The surface that this minibinder covered lay on the helices of a molybdopterin biosynthesis enzyme from Halobacteriales. It combined nonpolar side chains with several acids and an arginine.

Here is the target: MSDHREHGESGHGEHGHHDHSHDDHDHHHHGTDETLDVAVLTISSSRSSDEDESGPVASRAIEDAGHRVAVTDVVADDEAAIRERVETLAGERADGETVDVIVTTGGTGLTPDDVTVEAIRPLLDPEIPGVGEYFRRLSHEQVGTAAMLTRATAGIVGETAVYAFPGSPDAIALGVESVLLPEVGHVVGLARR

And here is the starting binder: SRAERIAKKIMKRRAVLEYYLEKYGDESYEKFKKAIKDYKEGKLSPEELVEEIEKIAEKLKKSDDKYAKKFLKAFEEILQ

In silico complex, binder last:
Amino acid sequence: MSDHREHGESGHGEHGHHDHSHDDHDHHHHGTDETLDVAVLTISSSRSSDEDESGPVASRAIEDAGHRVAVTDVVADDEAAIRERVETLAGERADGETVDVIVTTGGTGLTPDDVTVEAIRPLLDPEIPGVGEYFRRLSHEQVGTAAMLTRATAGIVGETAVYAFPGSPDAIALGVESVLLPEVGHVVGLARR
Amino acid sequence: SRAERIAKKIMKRRAVLEYYLEKYGDESYEKFKKAIKDYKEGKLSPEELVEEIEKIAEKLKKSDDKYAKKFLKAFEEILQ
């Protein structure tokens, strides 16, 4: 066996690899074992809950990762309705129950009815531009240059992480499984500081 | 190869295909999950993955179930 093994490469004692991150050198991670409460919101005026394939796909991925889907809902493509629902779930209203994470699917495109980003972006403090950038990078592998046509984004509202992804089942699966879930514990941990 | 191209498309559509099989509600769901897992782990070649999914599709052709039809339509698109 003449494996010209990257002899140290897999042995990622790249001890410092994540030392160049902001977490640190001793591998303590915020919320790595914590079950998070997640709200899944499908943004659509045309689909009923019976017709919604994207919400269930997102919910399955979240549950498979060990988190709890505390809320599912279908919200119309109405900027005020979307904003109010997000504010309530993020605890920004007097009688709202909070979740740790809100995922929206739908309303991130370029038509007049695509108002999700307009609804949530003013609430983000801060926005996380890297989420949208990384989503589009991965989306390119599935849809080519059409990846440029979505305004997917994420950010923090209060202590809640909010992610807005496109509305197709394939897109929400990509967003949740490959973009949200790998770092969500860190994001929520940082949001709570 | 054609099998590699099809396997790649299956993986891109994995979540929705899995959802349709879960809703359909027979052993195809667990067989699909196992085939995907085995493929990711290198235990199945692209050709073997496609063959496993084709077996599921053939079984579902006998059904009038809404989700079986959705699975079959999605798989036909993948084969194009």

All the structures and changes in binding were computed, and none was checked by measurement. Every swap was in the binder, and we compared each mutant with the working design, the best up to that point.

## Mutant 1

We began with Arg13Met + Arg14Lys + Ser45Thr. On helix 1, the arginines formed salt bridges to the target's Asp170 and Glu177 respectively, while Ser45, in a loop, had no lasting contact. The swaps made predicted binding weaker. The binder shifted, and although Lys14 kept its bridge, Met13 only rested against Asp170. Losing that charge pair may have mattered.

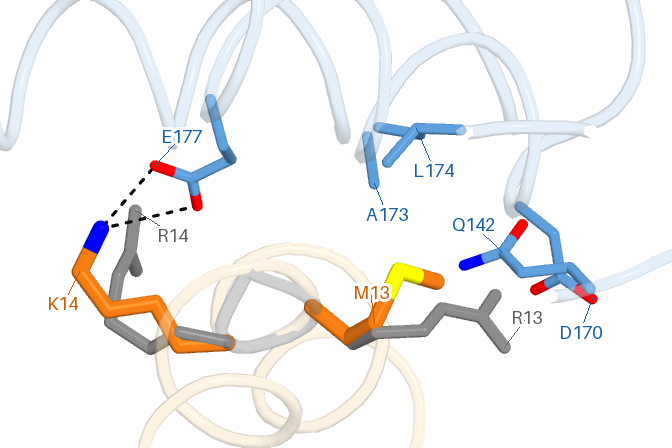
Arg13Met + Arg14Lys near the target's Asp170 and Glu177, with the old binder overlaid on the new pose, old side chains gray, new ones orange and target residues blue. Throughout, dashed lines are the polar contacts of just the one model drawn; the discussion ignores those that don't recur across predictions.

## Mutant 2

Next came Arg13Tyr + Lys70Gly, replacing salt bridges to the target's Asp170 and, from helix 4, Glu53. Introducing them was predicted to lower binding sharply. No reliable pose emerged, perhaps because both bridges went and glycine tends to loosen helices.

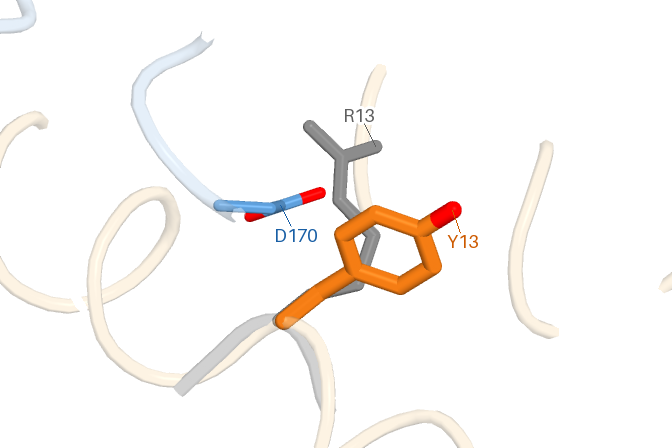
Arg13Tyr by the target's Asp170, overlaid on the earlier pose.

## Mutant 3

In Arg13Gln + Tyr19Val, the arginine had paired with the target's Asp170, and the tyrosine lay against its Glu53, Pro56 and Val57. Given these swaps, the model expected improved binding, and this became the working design. Gln13 only grazed Asp170, while Val19 kept the Pro56 and Val57 contacts. The binder shifted, bringing its Val16 onto Val57, so the smaller side chain at 19 may have allowed a closer fit.

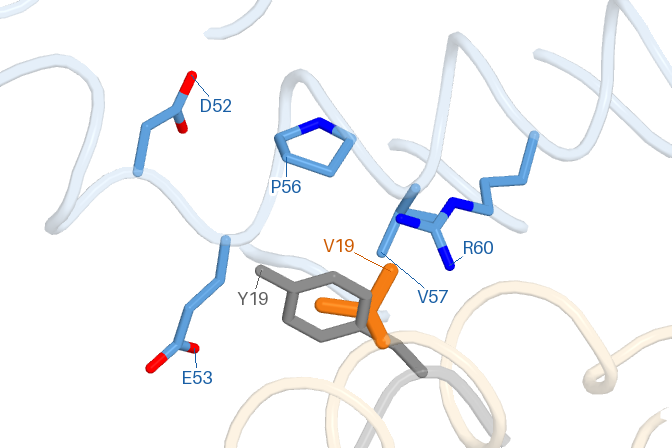
Tyr19Val among the target's Glu53, Pro56 and Val57.

## Mutant 4

Met11Glu + Tyr67Leu replaced a methionine with no stable contact and a helix 4 tyrosine now hydrogen-bonded to the target's Glu53. The pair made computed binding weaker. Glu11 found no partner, and Leu67 hardly reached Glu53, so the missing hydroxyl was a plausible cause.

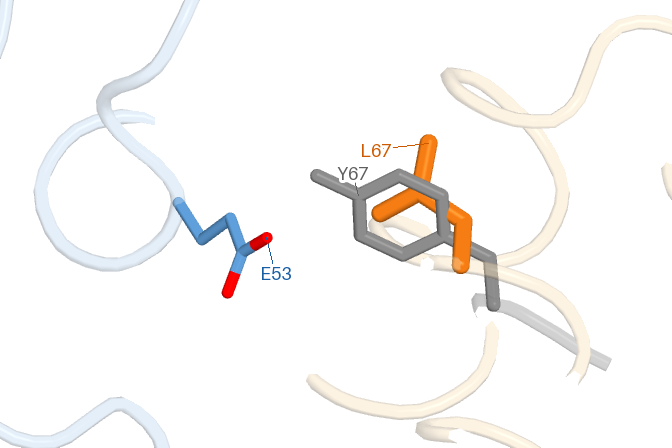
Tyr67Leu beside the target's Glu53.

## Mutant 5

Then we had Val16Tyr + Glu22Trp. The valine sat against the target's Val57 and Pro169, and the glutamate bridged to its Arg60. Introducing these rings was predicted to lower binding greatly. The model could not place the binder with confidence, possibly because of crowding, the lost bridge, or both.

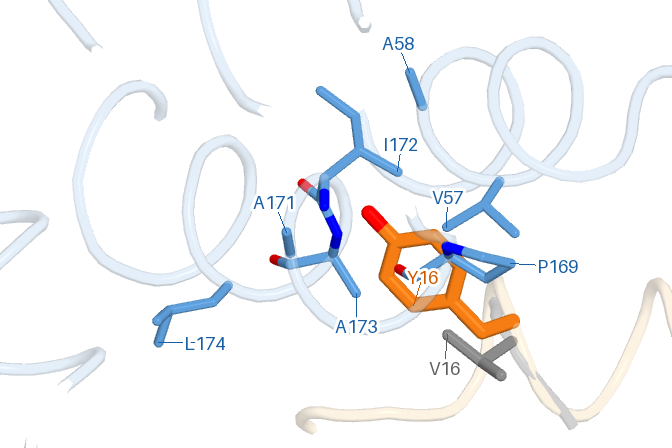
Val16Tyr near the target's Val57 and Pro169, overlaid on the earlier pose.

## Mutant 6

Glu22Gln + Lys23Tyr + Tyr67Lys changed residues that had, respectively, bridged to the target's Arg60, hydrogen-bonded to its Asp50 backbone, and hydrogen-bonded to its Glu53. The model expected greatly diminished binding. With no trustworthy pose, I could only suspect the combined disruption of these polar links.

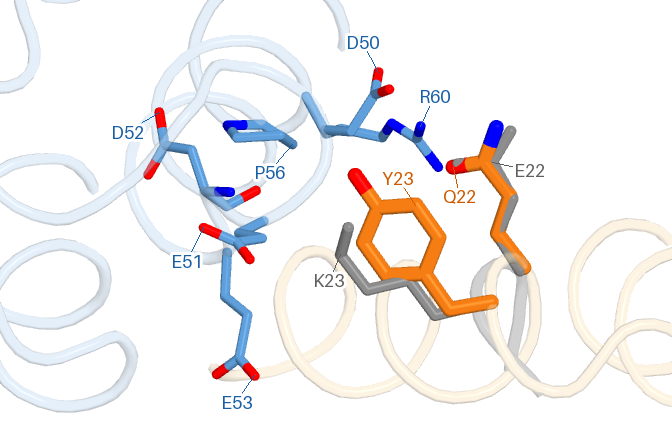
Lys23Tyr and Glu22Gln near the target's Asp50, Glu53 and Arg60, overlaid on the earlier pose.

## Mutant 7

In Arg14Leu + Tyr20Leu, the arginine had bridged the target's Asp64 and Glu177, while the tyrosine brushed its Glu53 and Pro169. The leucines made predicted binding much weaker. The pose was uncertain, but a greasy side chain between two acids seemed a poor match.

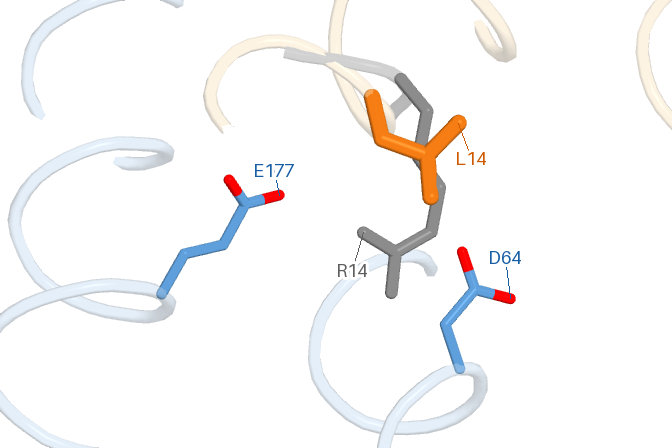
Arg14Leu by the target's Asp64 and Glu177.

## Mutant 8

Lys12Thr + Arg14Lys replaced a lysine that skimmed the target's Glu177 and Ser178, along with that same bridging arginine. Introducing them was predicted to raise binding greatly, giving a new working design. Thr12 settled against the target's Leu174, Lys14 kept the Glu177 bridge, and the binder's Gln13 gained a hydrogen bond to the Asp170 backbone. Since Lys14 had also appeared in the weaker first mutant, I suspected threonine's compact fit, though neither swap was tested alone.

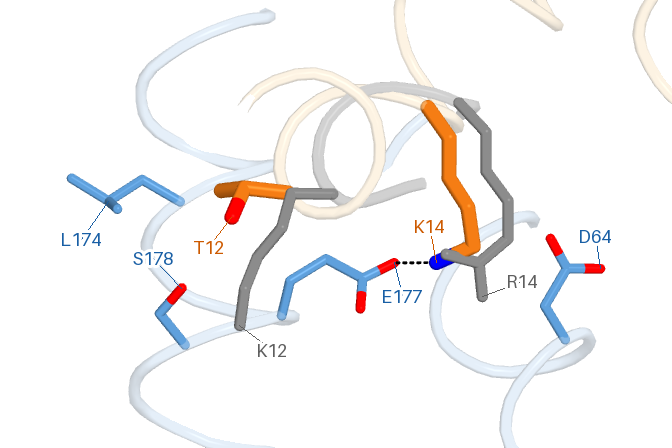
Lys12Thr + Arg14Lys near the target's Leu174 and Glu177.

## Mutant 9

Next was Gln13Glu + Glu18Asp + Tyr29Arg. Gln13 held that backbone bond, while Glu18 bridged to the target's Arg60 and Tyr29, on helix 2, hydrogen-bonded to it. The model expected severely diminished binding. No dependable pose resulted, and repulsion was a likely reason, with an acid introduced near Asp170 and an arginine near Arg60.

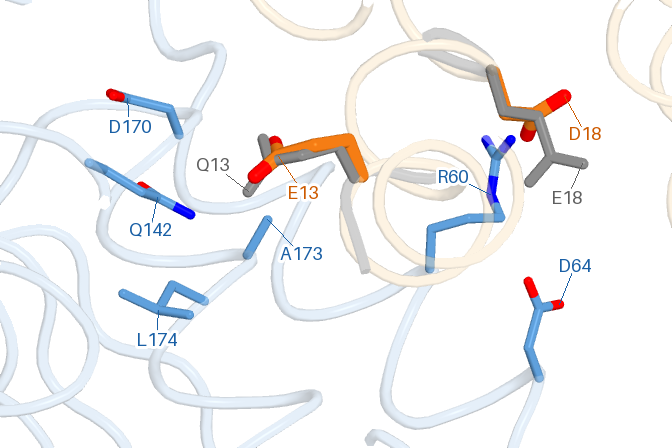
Gln13Glu and Glu18Asp near the target's Asp170 and Arg60, overlaid on the earlier pose.

## Mutant 10

With Lys14Gln + Lys23Arg, we replaced the bridge to the target's Glu177 and a lysine in glancing contact with its Asp50 and Glu53. Predicted binding was essentially no different, so the working design stayed. Gln14 just brushed Asp64, while Arg23 lay against Glu53 and hydrogen-bonded to the Asp52 backbone. A gain may have offset a loss.

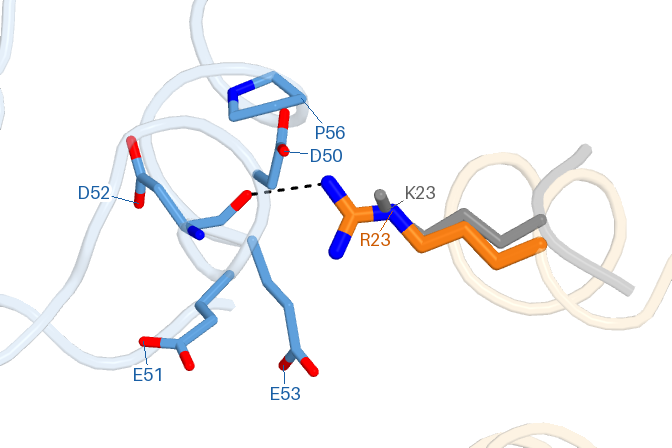
Lys23Arg beside the target's Asp52 and Glu53.

## Mutant 11

Ala15Leu + Val16Leu enlarged an alanine nestled against the target's Val57, Arg60 and Ala61, and a valine on its Val57 and Pro169. Introducing them was predicted to lower binding steeply. Both leucines reached additional residues, but the binder shifted, and its Thr12 and Gln13 lost hold of Leu174 and Asp170. The bulk probably pried that stretch away.

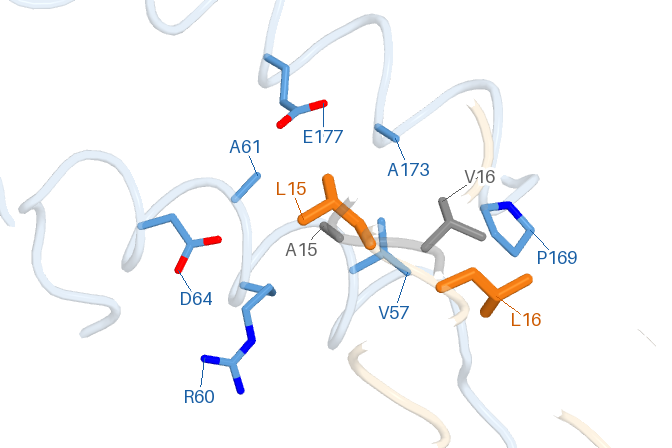
Ala15Leu + Val16Leu by the target's Val57, Arg60 and Pro169.

## Mutant 12

Gln13Asn + Tyr29Phe altered the hydrogen-bonding partners of the target's Asp170 backbone and Arg60. Given this pair, the model expected much diminished binding. Asn13 made no lasting contact, presumably being too short, and Phe29 touched Arg60 but had no hydroxyl to bond with.

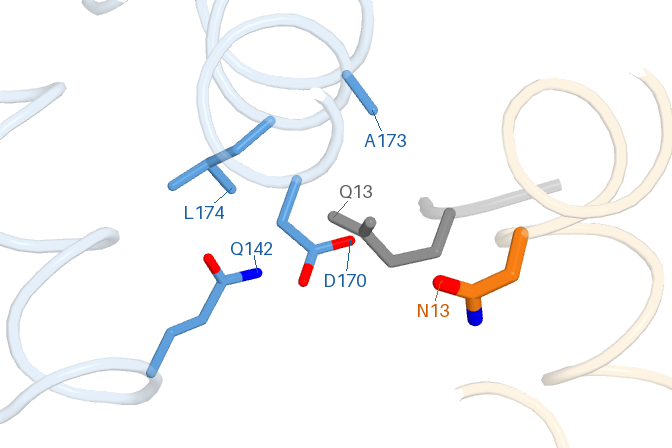
Gln13Asn near the target's Asp170.

## Mutant 13

Gln13Leu + Glu22Arg again replaced the partner of the target's Asp170 backbone, along with the bridge to its Arg60. The swaps made computed binding far weaker. Leu13 touched Asp170 without a hydrogen bond, Arg22 found no partner, and the binder's Tyr29 lost its bond to Arg60. Both polar anchors seemed to suffer.

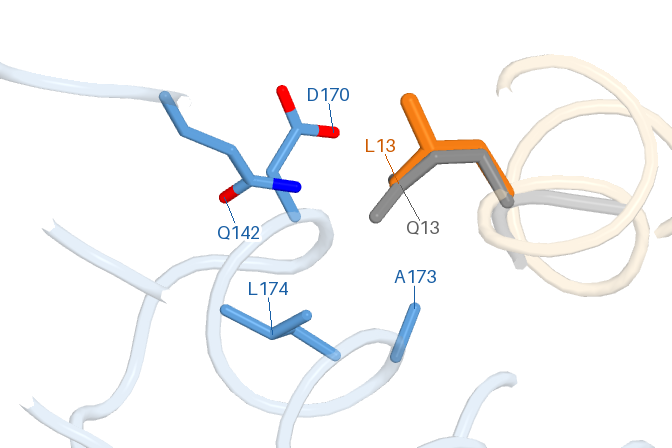
Gln13Leu beside the target's Asp170.

## Mutant 14

In Phe32Leu + Ile53Val + Glu77Lys, the first two residues, on helices 2 and 3, had no regular target contact, while Glu77 on helix 4 lay near the target's like-charged Asp170. Introducing them was predicted to raise binding, and this became the working design. Lys77 bridged to Asp170, and the binder's Tyr20 regained a hydrogen bond to Glu53. Turning repulsion into attraction was the likeliest reason, though the other swaps, still out of contact, may have contributed.

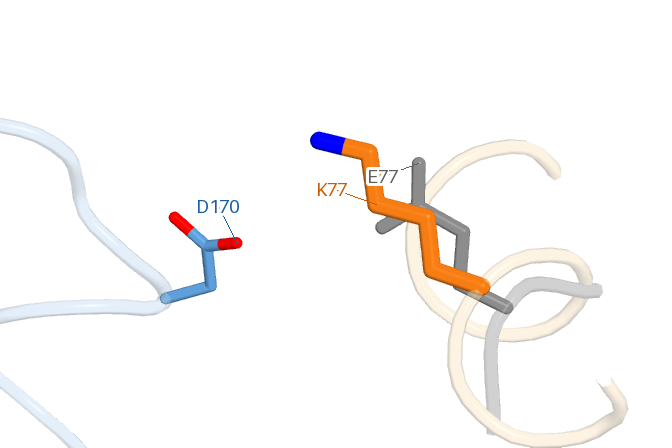
Glu77Lys beside the target's Asp170.

## Mutant 15

Tyr24Leu + Glu27Asp changed residues on helices 1 and 2 that had no sustained target contact. The model expected virtually unaltered binding, and we kept the working design. Neither replacement engaged the target, which probably explained it.

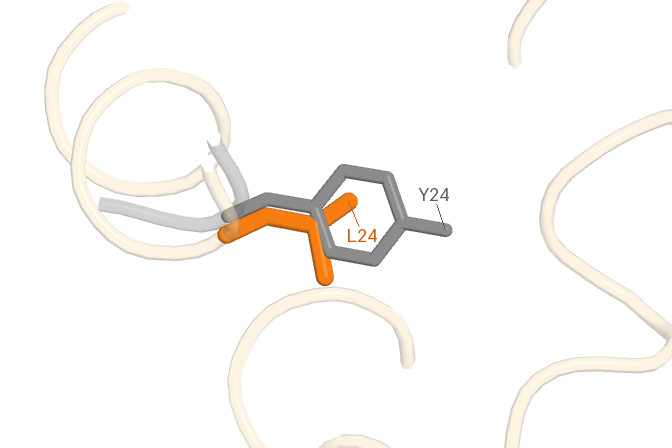
Tyr24Leu, with no target residue close enough to draw.

## Mutant 16

Ala15Val + Val16Ile modestly enlarged the pair flanking the target's Val57. The swaps made predicted binding far weaker. Val15 lost touch with Ala61, Ile16 reached Asp170 and Ala173, and the binder's Thr12 and Gln13 again lost their contacts. Even this little extra bulk appeared to be too much.

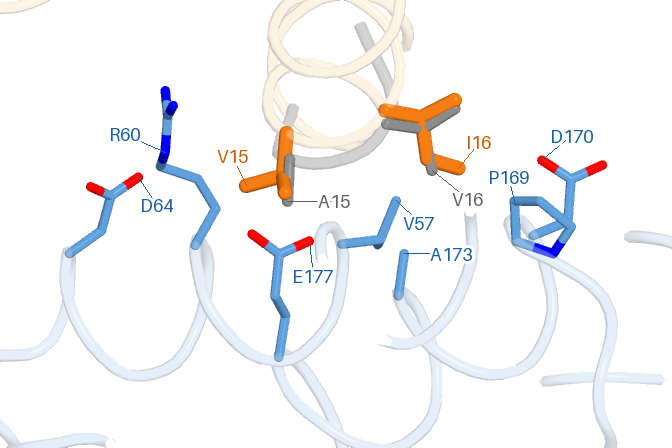
Ala15Val + Val16Ile near the target's Val57, Pro169 and Ala173.

## Mutant 17

Glu22Val + Tyr67Met replaced the bridge to the target's Arg60 and a tyrosine by now only grazing its Glu53. Introducing them was predicted to lower binding sharply. Neither newcomer held a contact, and the binder's Lys70 no longer lay against Glu53. The lost bridge was the likelier cause.

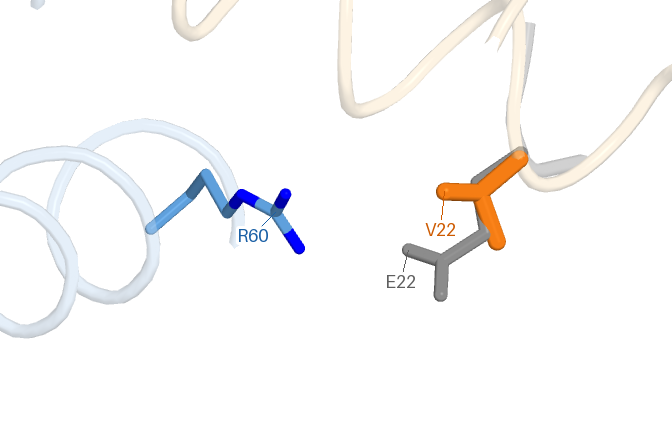
Glu22Val near the target's Arg60.

## What the target wanted

The best design overall was mutant 14: SRAERIAKKIMTQKAVLEVYLEKYGDESYEKLKKAIKDYKEGKLSPEELVEEVEKIAEKLKKSDDKYAKKFLKAFEKILQ

It carried Lys12Thr + Arg13Gln + Arg14Lys + Tyr19Val + Phe32Leu + Ile53Val + Glu77Lys. Its interface was confidently modelled, and its predicted binding was far stronger than at the start.

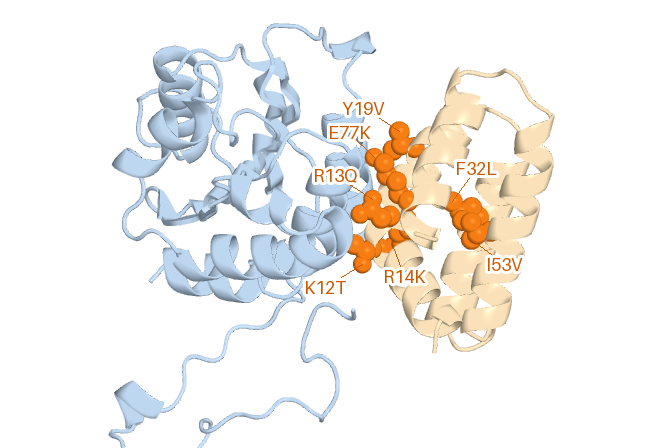
The whole final complex, target pale blue and binder pale orange, with side chains that differ from the start as orange spheres.

Because the swaps came in groups, these lessons were inferences. The predictions favored compact side chains along the binder's helix 1: Thr12 on the target's Leu174, and Ala15, Val16 and Val19 around its Val57.

Around that core, they favored matched polar partners. The binder's Gln13 reached the Asp170 backbone, and its Glu22 and Tyr29 held Arg60. Its Tyr20 and Lys70 met Glu53, and Lys77 paired with Asp170. Lys14 bridged to Glu177, although glutamine was tolerated there alongside Lys23Arg.

The things to avoid, by these predictions, were extra bulk at binder positions 15 and 16, a shorter or nonpolar replacement for Gln13, acids facing the target's Asp170, and loss of Glu22, whose every replacement came with a large drop.